Engineer: This site on KaiB, a circadian clock protein from a Deltaproteobacteria bacterium, mixes greasy side chains with charges and exposed backbone. How does a nanobody cover the greasy parts without leaving polar groups stranded?

The target sequence is MEGHANGKEGHLLRMRLFVAGNQPNSRLARETLERIWQEHLRDRCVLEVVDVLEDFRPALEEKVFVAPTLVIYEASSQIRLVGSLSEPSRLLNLLGIQGEAKRA

The starting nanobody is QVQLQESGGGLVQPGGSLRLSCAASGRISSNYYVSWFRQAPGKEREFVATAGWSGSVKFYADSVQGRFTVSRDNAKNTVYLQMNSLKPEDTAVYYCAIRDIDEGPSGRYYWGQGTQVTVSS

Here is the predicted structure of the unmutated complex.
Amino acid sequence: MEGHANGKEGHLLRMRLFVAGNQPNSRLARETLERIWQEHLRDRCVLEVVDVLEDFRPALEEKVFVAPTLVIYEASSQIRLVGSLSEPSRLLNLLGIQGEAKRA
Amino acid sequence: QVQLQESGGGLVQPGGSLRLSCAASGRISSNYYVSWFRQAPGKEREFVATAGWSGSVKFYADSVQGRFTVSRDNAKNTVYLQMNSLKPEDTAVYYCAIRDIDEGPSGRYYWGQGTQVTVSS
């Protein structure tokens, strides 16, 4: 039995969370994103956490210059959310959770 | 061998400004980058900002974005952290650290001694 994170990989939303070690807002962003993932995103999203203190190159390639920053990859574009994600309404709307799903 | 010395710390009121300096002595390759970290009492050392070896790359903790600016003067082997709109939460010992970018993710930071910044009314 395999883990099912990859069950529908071709249709999963891809996200990267750029963090800087144990920076307080990096920890808050991880906690908030994990909670949203557990409540709403299972089977819909692939998340990669990138610690720029360990490897700065992915941040350079993405032109990310503030931590924490969440990058959400759409077909031909990117959406970026900076900060601890303490008010995650924009993220939820982009993912079609609650308000976004009802309006579509 | 590189030695780092921070200076410019002090006591300032909320909303005030300070400019920290990190002077490096010894030979420094062109492939390094310099970062600022801070540590408040009883807390872990945390990232504040970094400047790349060419000066074209700057990276900030979100808590200081828009308030702090890092810059570098290669002729003086000195990195600056301009801190504006200071808040009590910025109170900490500030450290500069240098790392050779060619050493990759496993590269080691070389640390200065630290300078105290206290923001209090």
């Amino acid at each position: 039995m395999e883990g099912h994170a990859n069950g529908k990989e071709g249709h999963l939303l891809r996200m990267r969370l750029f963090v800087a070690g144990n920076q307080p807002n990096s920890r808050l962003a991880r906690e908030t994103l994990e909670r949203i993932w557990q409540e709403h995103l299972r089977d819909r999203c692939v998340l990669e956490v990138v610690d720029v203190l360990e490897d700065f190159r992915p941040a350079l390639e993405e032109k990310v210059f503030v931590a924490p920053t969440l990058v959400i990859y759409e077909a031909s574009s990117q959406i970026r959310l900076v900060g601890s994600l303490s008010e995650p309404s924009r993220l939820l709307n982009l993912l079609g959770i609650q308000g976004e799903a009802k309006r579509a | 061998q590189v030695q780092l010395q921070e200076s410019g710390g002090g006591l300032v009121q909320p909303g005030g400004s300070l400019r920290l300096s990190c002077a490096a002595s010894g030979r420094i390759s062109s492939n390094y980058y310099v970062s600022w970290f801070r540590q408040a009492p009883g807390k872990e050392r945390e990232f504040v900002a970094t400047a790349g070896w060419s000066g074209s790359v700057k990276f900030y903790a979100d808590s200081v974005q828009g308030r702090f600016t890092v810059s570098r003067d290669n002729a003086k082997n000195t990195v600056y952290l301009q801190m504006n709109s200071l808040k009590p939460e910025d109170t900490a010992v500030y450290y500069c650290a240098i790392r050779d970018i060619d050493e990759g993710p496993s590269g080691r930071y070389y640390w200065g001694q630290g300078t105290q910044v206290t923001v209090s009314s």

Analyst: Each variant is compared with the current lead, initially that nanobody. The structures and binding outcomes here are all predicted, not measured. Numbering runs sequentially along each chain, without an antibody scheme.

Engineer: Do P105T and Y109F, in the binder's CDR3, impair binding?

Analyst: Yes, predicted binding falls sharply, with no reliable placement on the target. Originally, P105 grazes target E54 and Y109 grazes target L53. Threonine relaxes proline's backbone constraint and phenylalanine removes a hydroxyl, but such light contacts hardly explain the loss.

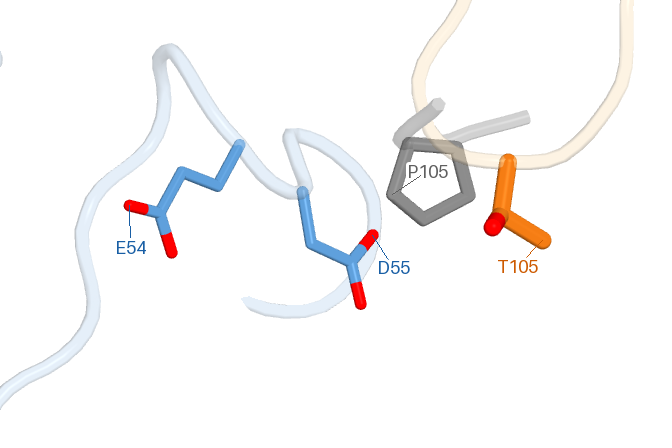
P105T is overlaid on the earlier pose near target E54 and D55, with the old side chain gray, the new one orange and target residues blue. The close-ups each come from a single predicted structure, whose polar contacts are dashed; the text follows the consensus of the predictions, so the two can differ.

Engineer: Do V57M and K58I, in CDR2, push affinity up or down?

Analyst: Down, in the prediction, and the pose becomes uncertain. V57 rests against F56 and L60 on a target helix, while K58 only brushes target F65. Flexible methionine may fit that hydrophobic patch less well than compact valine, though either substitution could be responsible.

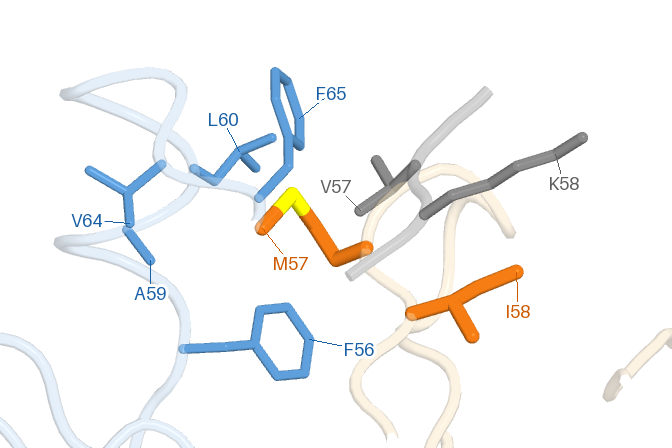
V57M and K58I are shown with target F56, L60 and F65.

Engineer: If we pair K58I with G104P in CDR3, does the binder hold on any differently?

Analyst: Yes, it is predicted to hold better, and this becomes the current lead. I58 brushes target F65 as lysine did, neither residue at 104 makes steady contact, and binder F59 loses contact with target V52, V66 and A67. The contacts don't explain the gain. Isoleucine might favor the strand conformation, or proline might stiffen CDR3.

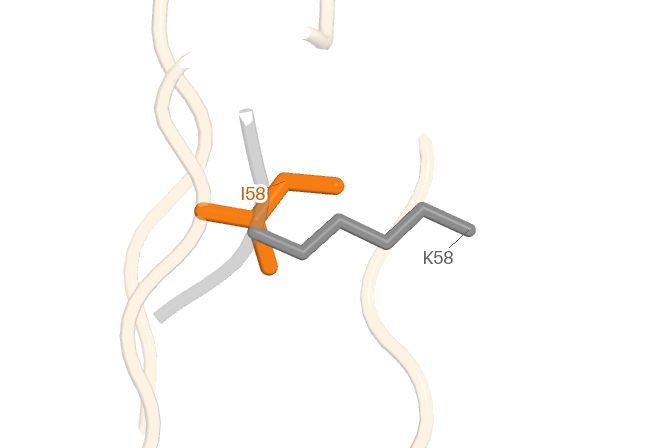
K58I is shown, with no target residue close enough to draw.

Engineer: Do R99N and D102G, both in CDR3, weaken binding?

Analyst: Yes, severely in the model, which no longer settles on a pose. In the lead, R99 hydrogen-bonds to the backbone of target L53, and D102 forms a salt bridge with target R57. Asparagine probably lacks arginine's reach, and glycine has no charge, so both polar links are at risk.

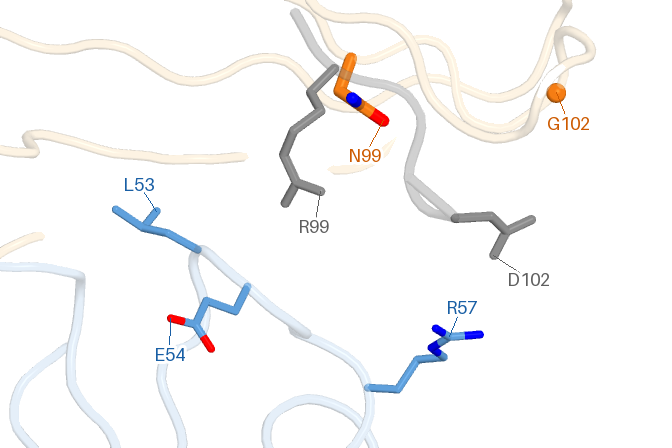
R99N and D102G are overlaid on the earlier pose beside target L53, E54 and R57.

Engineer: Which way do S54A and V57F, in CDR2, move affinity?

Analyst: Far down, by prediction, with no dependable pose. Binder S54 has no steady target contact, while V57 touches target F56 and L60. Phenylalanine keeps the hydrophobic character, so its shape may be the problem, or the serine's hydroxyl may support the loop.

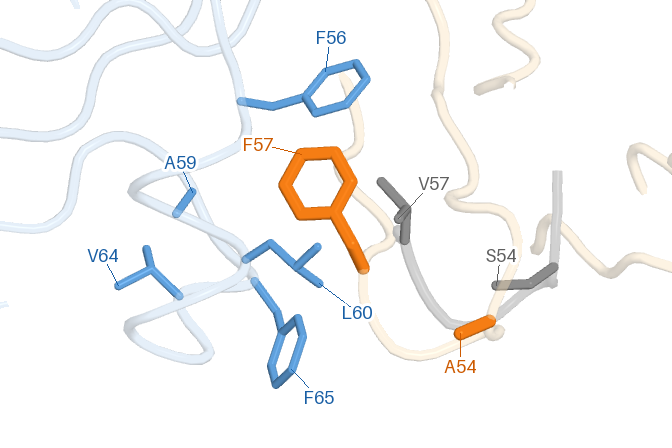
V57F and S54A are shown with target F56, A59 and L60.

Engineer: With R99Y and I101A in CDR3, does the grip change?

Analyst: Yes, the predicted grip is much weaker and the placement unclear. Tyrosine may be unable to reproduce R99's hydrogen bond to the target L53 backbone. I101 lies against target F56, and alanine offers that ring far less hydrophobic surface.

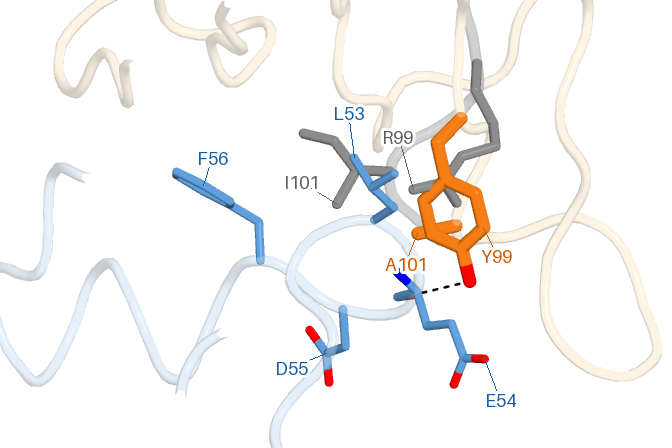
R99Y and I101A are shown with target L53, E54 and F56.

Engineer: Do Y33E in CDR1 and V57W in CDR2 impair binding?

Analyst: No, predicted binding improves, and both join the current lead. Y33 lay against target F56, whereas E33 only skims target L53. W57 keeps valine's partners, target F56 and L60, and its broad indole plausibly covers them better. Removing the tyrosine might also make room, so the credit stays with the pair.

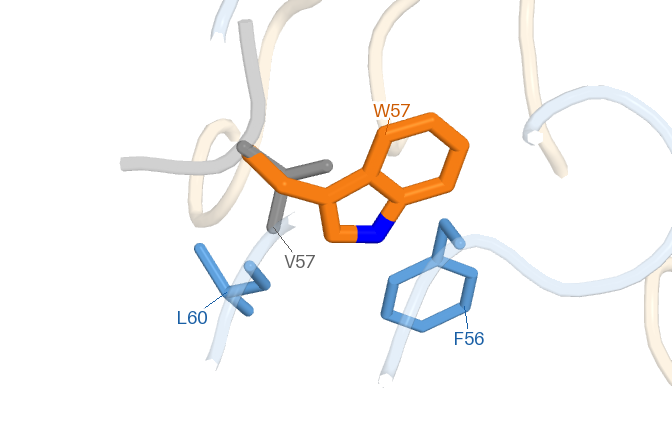
V57W is shown with target F56 and L60.

Engineer: What is your view of R99Y with P105T: affinity up or down?

Analyst: Steeply down in the prediction, without a trustworthy pose. In this lead P105 rests on target E54, next to the L53 backbone that R99 bonds to, so both substitutions may disturb the hold on one target loop. Each has appeared in another losing pair, but neither alone.

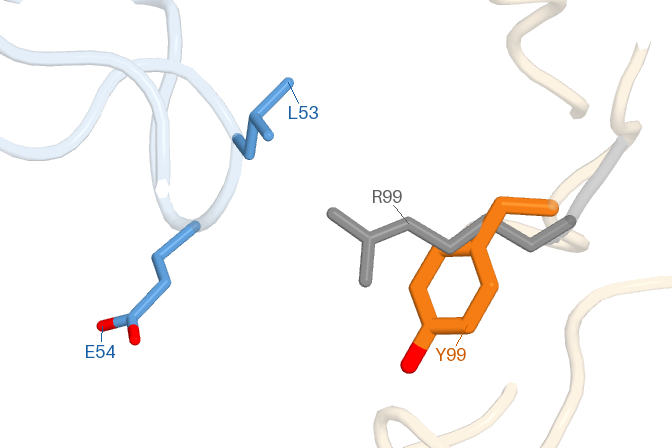
R99Y is overlaid on the earlier pose near target L53 and E54.

Engineer: If we swap in W57R and I58W in CDR2, is the hold any different?

Analyst: Yes, it is expected to be far weaker, and the docking is unresolved. Arginine brings a charge where tryptophan meets hydrophobic target F56 and L60, probably a poor trade. Position 58, which only brushes target F65, must also accommodate a bulky ring.

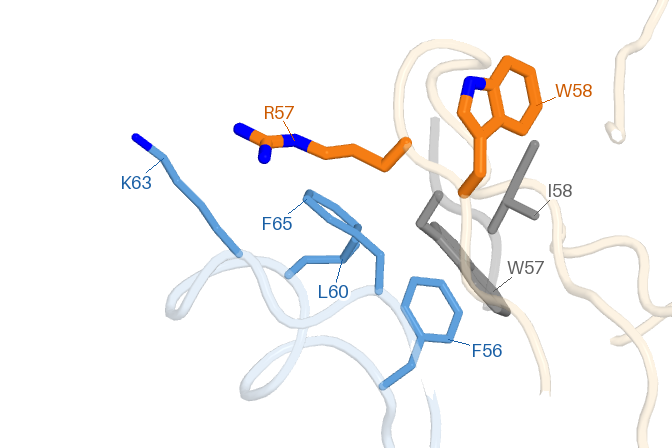
W57R and I58W are shown with target F56, L60, K63 and F65.

Engineer: Are W57Y and R99H harmful to binding?

Analyst: Yes, the predicted loss is large, and no convincing pose emerges. Tyrosine offers target F56 and L60 a smaller ring than tryptophan. Histidine can donate a hydrogen bond, but it is shorter than arginine and mostly neutral, so it may miss the target L53 backbone.

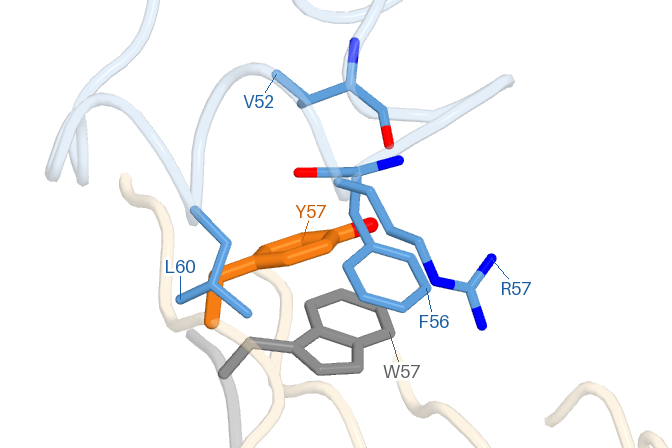
W57Y is overlaid on the earlier pose near target F56, R57 and L60.

Engineer: Would S56A and F59Y, in CDR2, raise or lower affinity?

Analyst: Lower it greatly, the model suggests, leaving the pose in doubt. S56 hardly reaches target L60, but binder F59 nestles among target F56, A59, V64 and F65. Tyrosine's hydroxyl could crowd that hydrophobic hollow or be buried without a partner, although S56A may contribute.

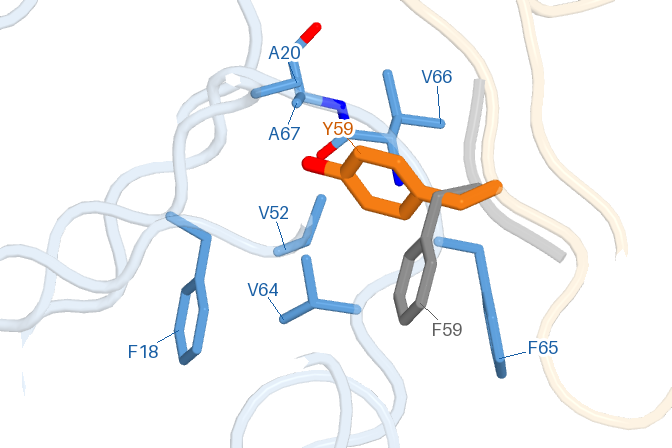
F59Y is overlaid on the earlier pose among target V52, V64, F65 and A67.

Engineer: Do S30D in CDR1 and S56G in CDR2 alter the grip?

Analyst: Yes, the predicted grip strengthens, and both are carried into the current lead. Neither residue at 30 contacts the target steadily, and G56 skims target L60 as serine did, so the contacts leave the gain unexplained. Glycine may permit a more comfortable CDR2 turn.

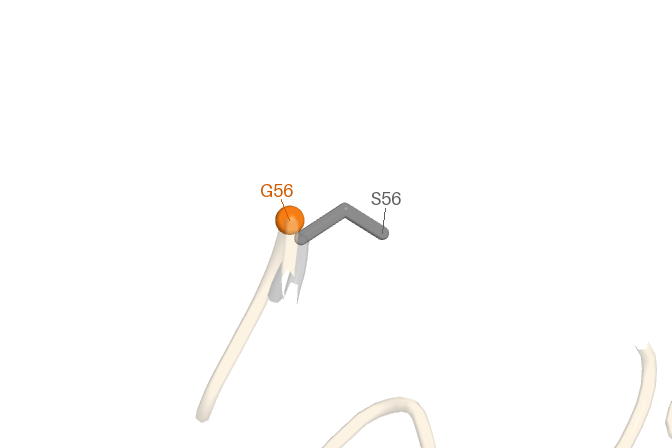
S56G is shown, with no target residue within drawing range.

Engineer: Do I101V and Y109R, in CDR3, impair binding?

Analyst: No, predicted binding is about the same, and the lead stands. V101 still meets target F56, suggesting that a slightly smaller branched side chain suffices. R109 grazes target L53 as tyrosine did. Binder F47 loses its contact with target Q23 at no evident net cost.

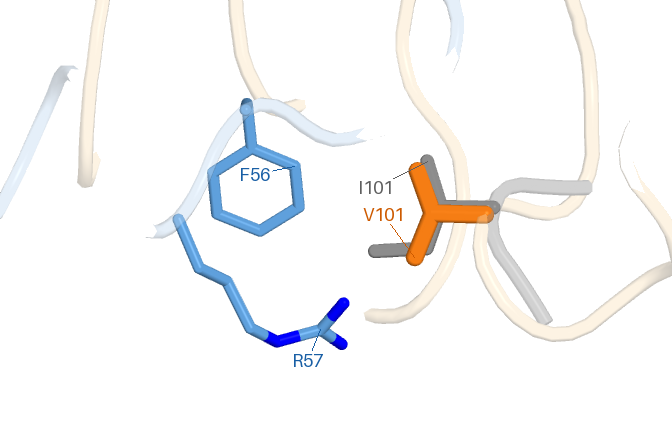
I101V is shown with target F56 and R57.

Engineer: Do I58L and F59W send affinity up or down?

Analyst: Well down, as computed. L58 still brushes target F65. W59 keeps target V52, F56, A59 and F65 and gains a hydrogen bond to the V64 backbone, but loses packing with V64 and L60. Elsewhere, binder W57 loses target L60, T50 loses target L53 and F47 loses target Q23. The larger ring seems to displace its neighbors, which may cost more than a hydrogen bond repays.

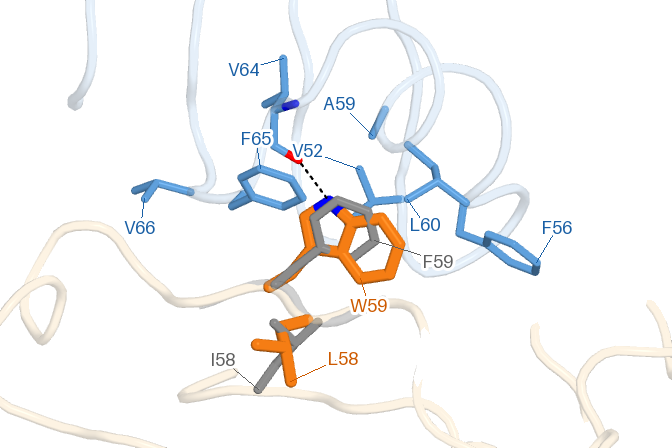
F59W and I58L are shown with target V52, F56, L60, V64 and F65.

Engineer: If we swap in D102G and Y109R, does the binder hold differently?

Analyst: Not really, by prediction, so the lead stays. G102 gives up the salt bridge to target R57, while R109 hydrogen-bonds to the backbone of target L53, which tyrosine only grazed. The new bond may offset the loss, or the bridge may matter little. This hints that R99N was the more damaging partner when paired with D102G.

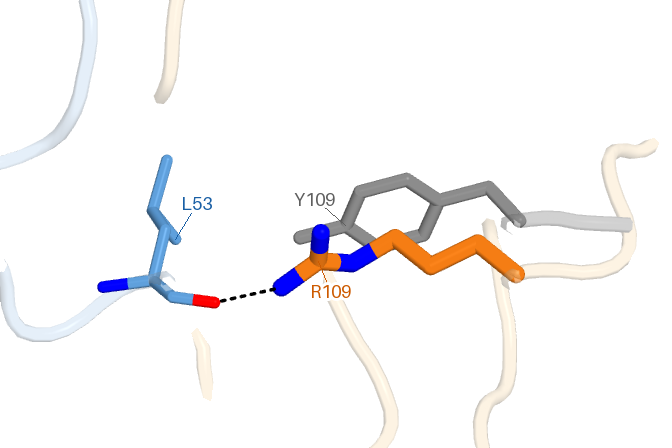
Y109R is shown with target L53.

Engineer: Does combining W57F with R99N hurt binding?

Analyst: Yes, heavily in the prediction, and the pose cannot be trusted. Phenylalanine has less surface than tryptophan for target F56 and L60, and asparagine probably falls short of the target L53 backbone. Both also appeared in earlier losing pairs, so their shares remain unclear.

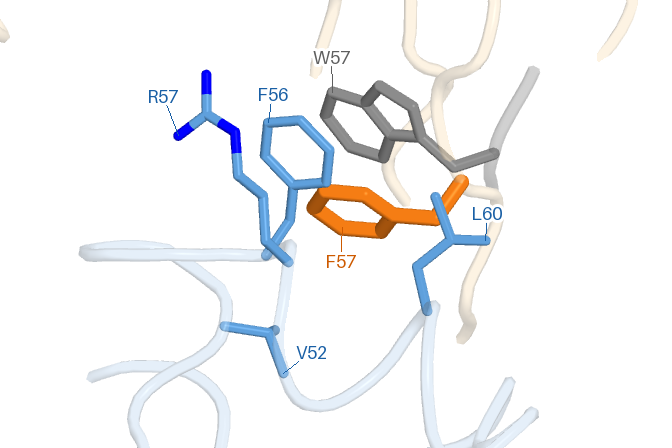
W57F is overlaid on the earlier pose near target V52, F56 and L60.

Engineer: How do you read W57V with F59A, up or down?

Analyst: The computed affinity drops a long way, with no settled placement. In the lead, W57 covers target F56 and L60, and F59 touches those two plus target V52, A59, V64 and F65. Shrinking both likely leaves much of the hydrophobic patch unfilled.

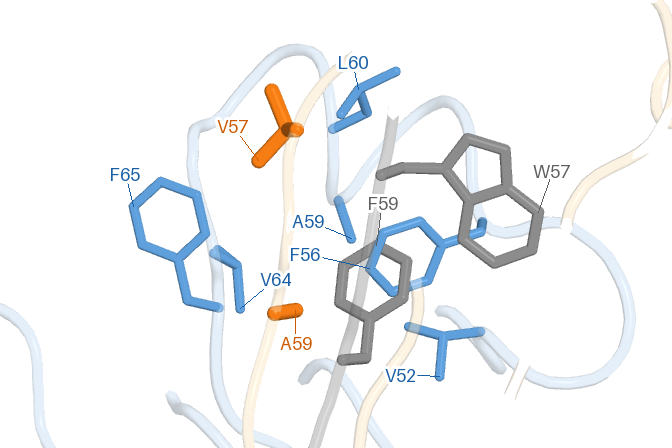
F59A and W57V are shown with target V52, F56, L60, V64 and F65.

Engineer: If E33Y and W57V restore those two starting residues, does the hold change?

Analyst: Yes, it is predicted to weaken greatly. V57 still touches target F56 and L60, and Y33 skims target L53 as glutamate did, while binder F37 loses target L53. The reversal supports E33 and W57 as a pair, and suggests that touching the same residues need not mean covering them equally well.

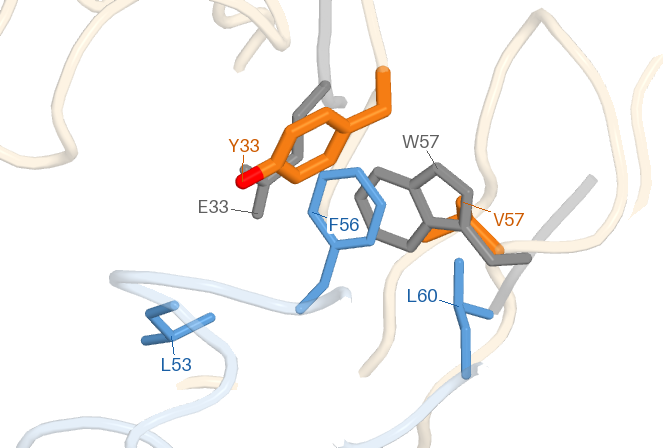
W57V and E33Y are shown with target L53, F56 and L60.

Engineer: Do F59V and Y109F impair binding?

Analyst: Yes, predicted binding is far poorer and the pose indeterminate. Valine is hydrophobic but probably too short to span F59's hollow, from target V52 to F65. Y109 only grazes target L53, making F59V the likelier cause, though Y109F has also featured in another large loss.

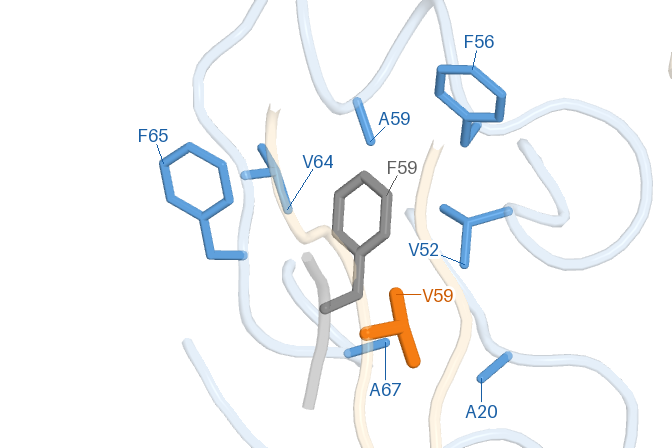
F59V is shown with target V52, F56, V64 and F65.

Engineer: Which design comes out best overall?

Analyst: The lead carrying S30D, Y33E, S56G, V57W, K58I and G104P. It is predicted to bind far better than the start, with a confidently modelled interface.

Its sequence is QVQLQESGGGLVQPGGSLRLSCAASGRISDNYEVSWFRQAPGKEREFVATAGWSGGWIFYADSVQGRFTVSRDNAKNTVYLQMNSLKPEDTAVYYCAIRDIDEPPSGRYYWGQGTQVTVSS

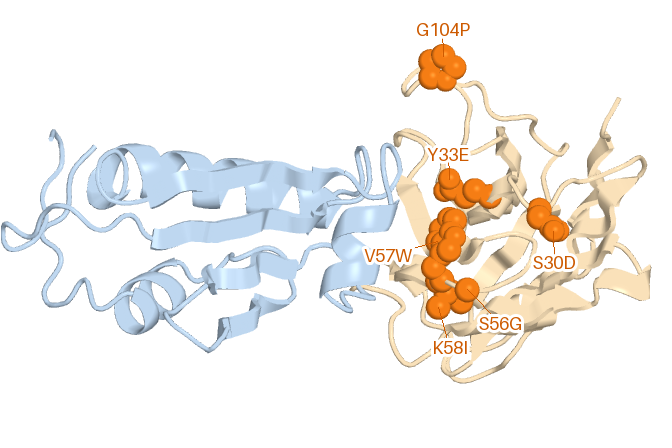
The whole final complex is shown with the target pale blue, the binder pale orange and the side chains that differ from the start as orange spheres.

Engineer: So what does this target want from a binder?

Analyst: The predictions favor well-fitted hydrophobic cover around target F56 and L60. That means phenylalanine at binder 59, tryptophan at 57 together with glutamate at 33, and isoleucine or valine at 101. They also favor arginine at 99, whose long side chain reaches the target L53 backbone.

The modelled interface also relies on positions that were never varied. Binder F37, F47 and T50 surround target L53, and Y60 and D62 pair backbone to backbone with the target loop at F65 and A67. D62 also hydrogen-bonds to target Q23 and N25, and binder E44 forms a salt bridge with target R27.

Away from the main contacts, the predictions favor I58 with P104 and D30 with G56, perhaps for loop shape. The D102 salt bridge appears dispensable, at least alongside R109. Because substitutions came in pairs, single-position preferences remain inferences, but the predictions argue against replacing R99 or P105, putting smaller or charged side chains in place of W57, and shrinking, enlarging or hydroxylating F59.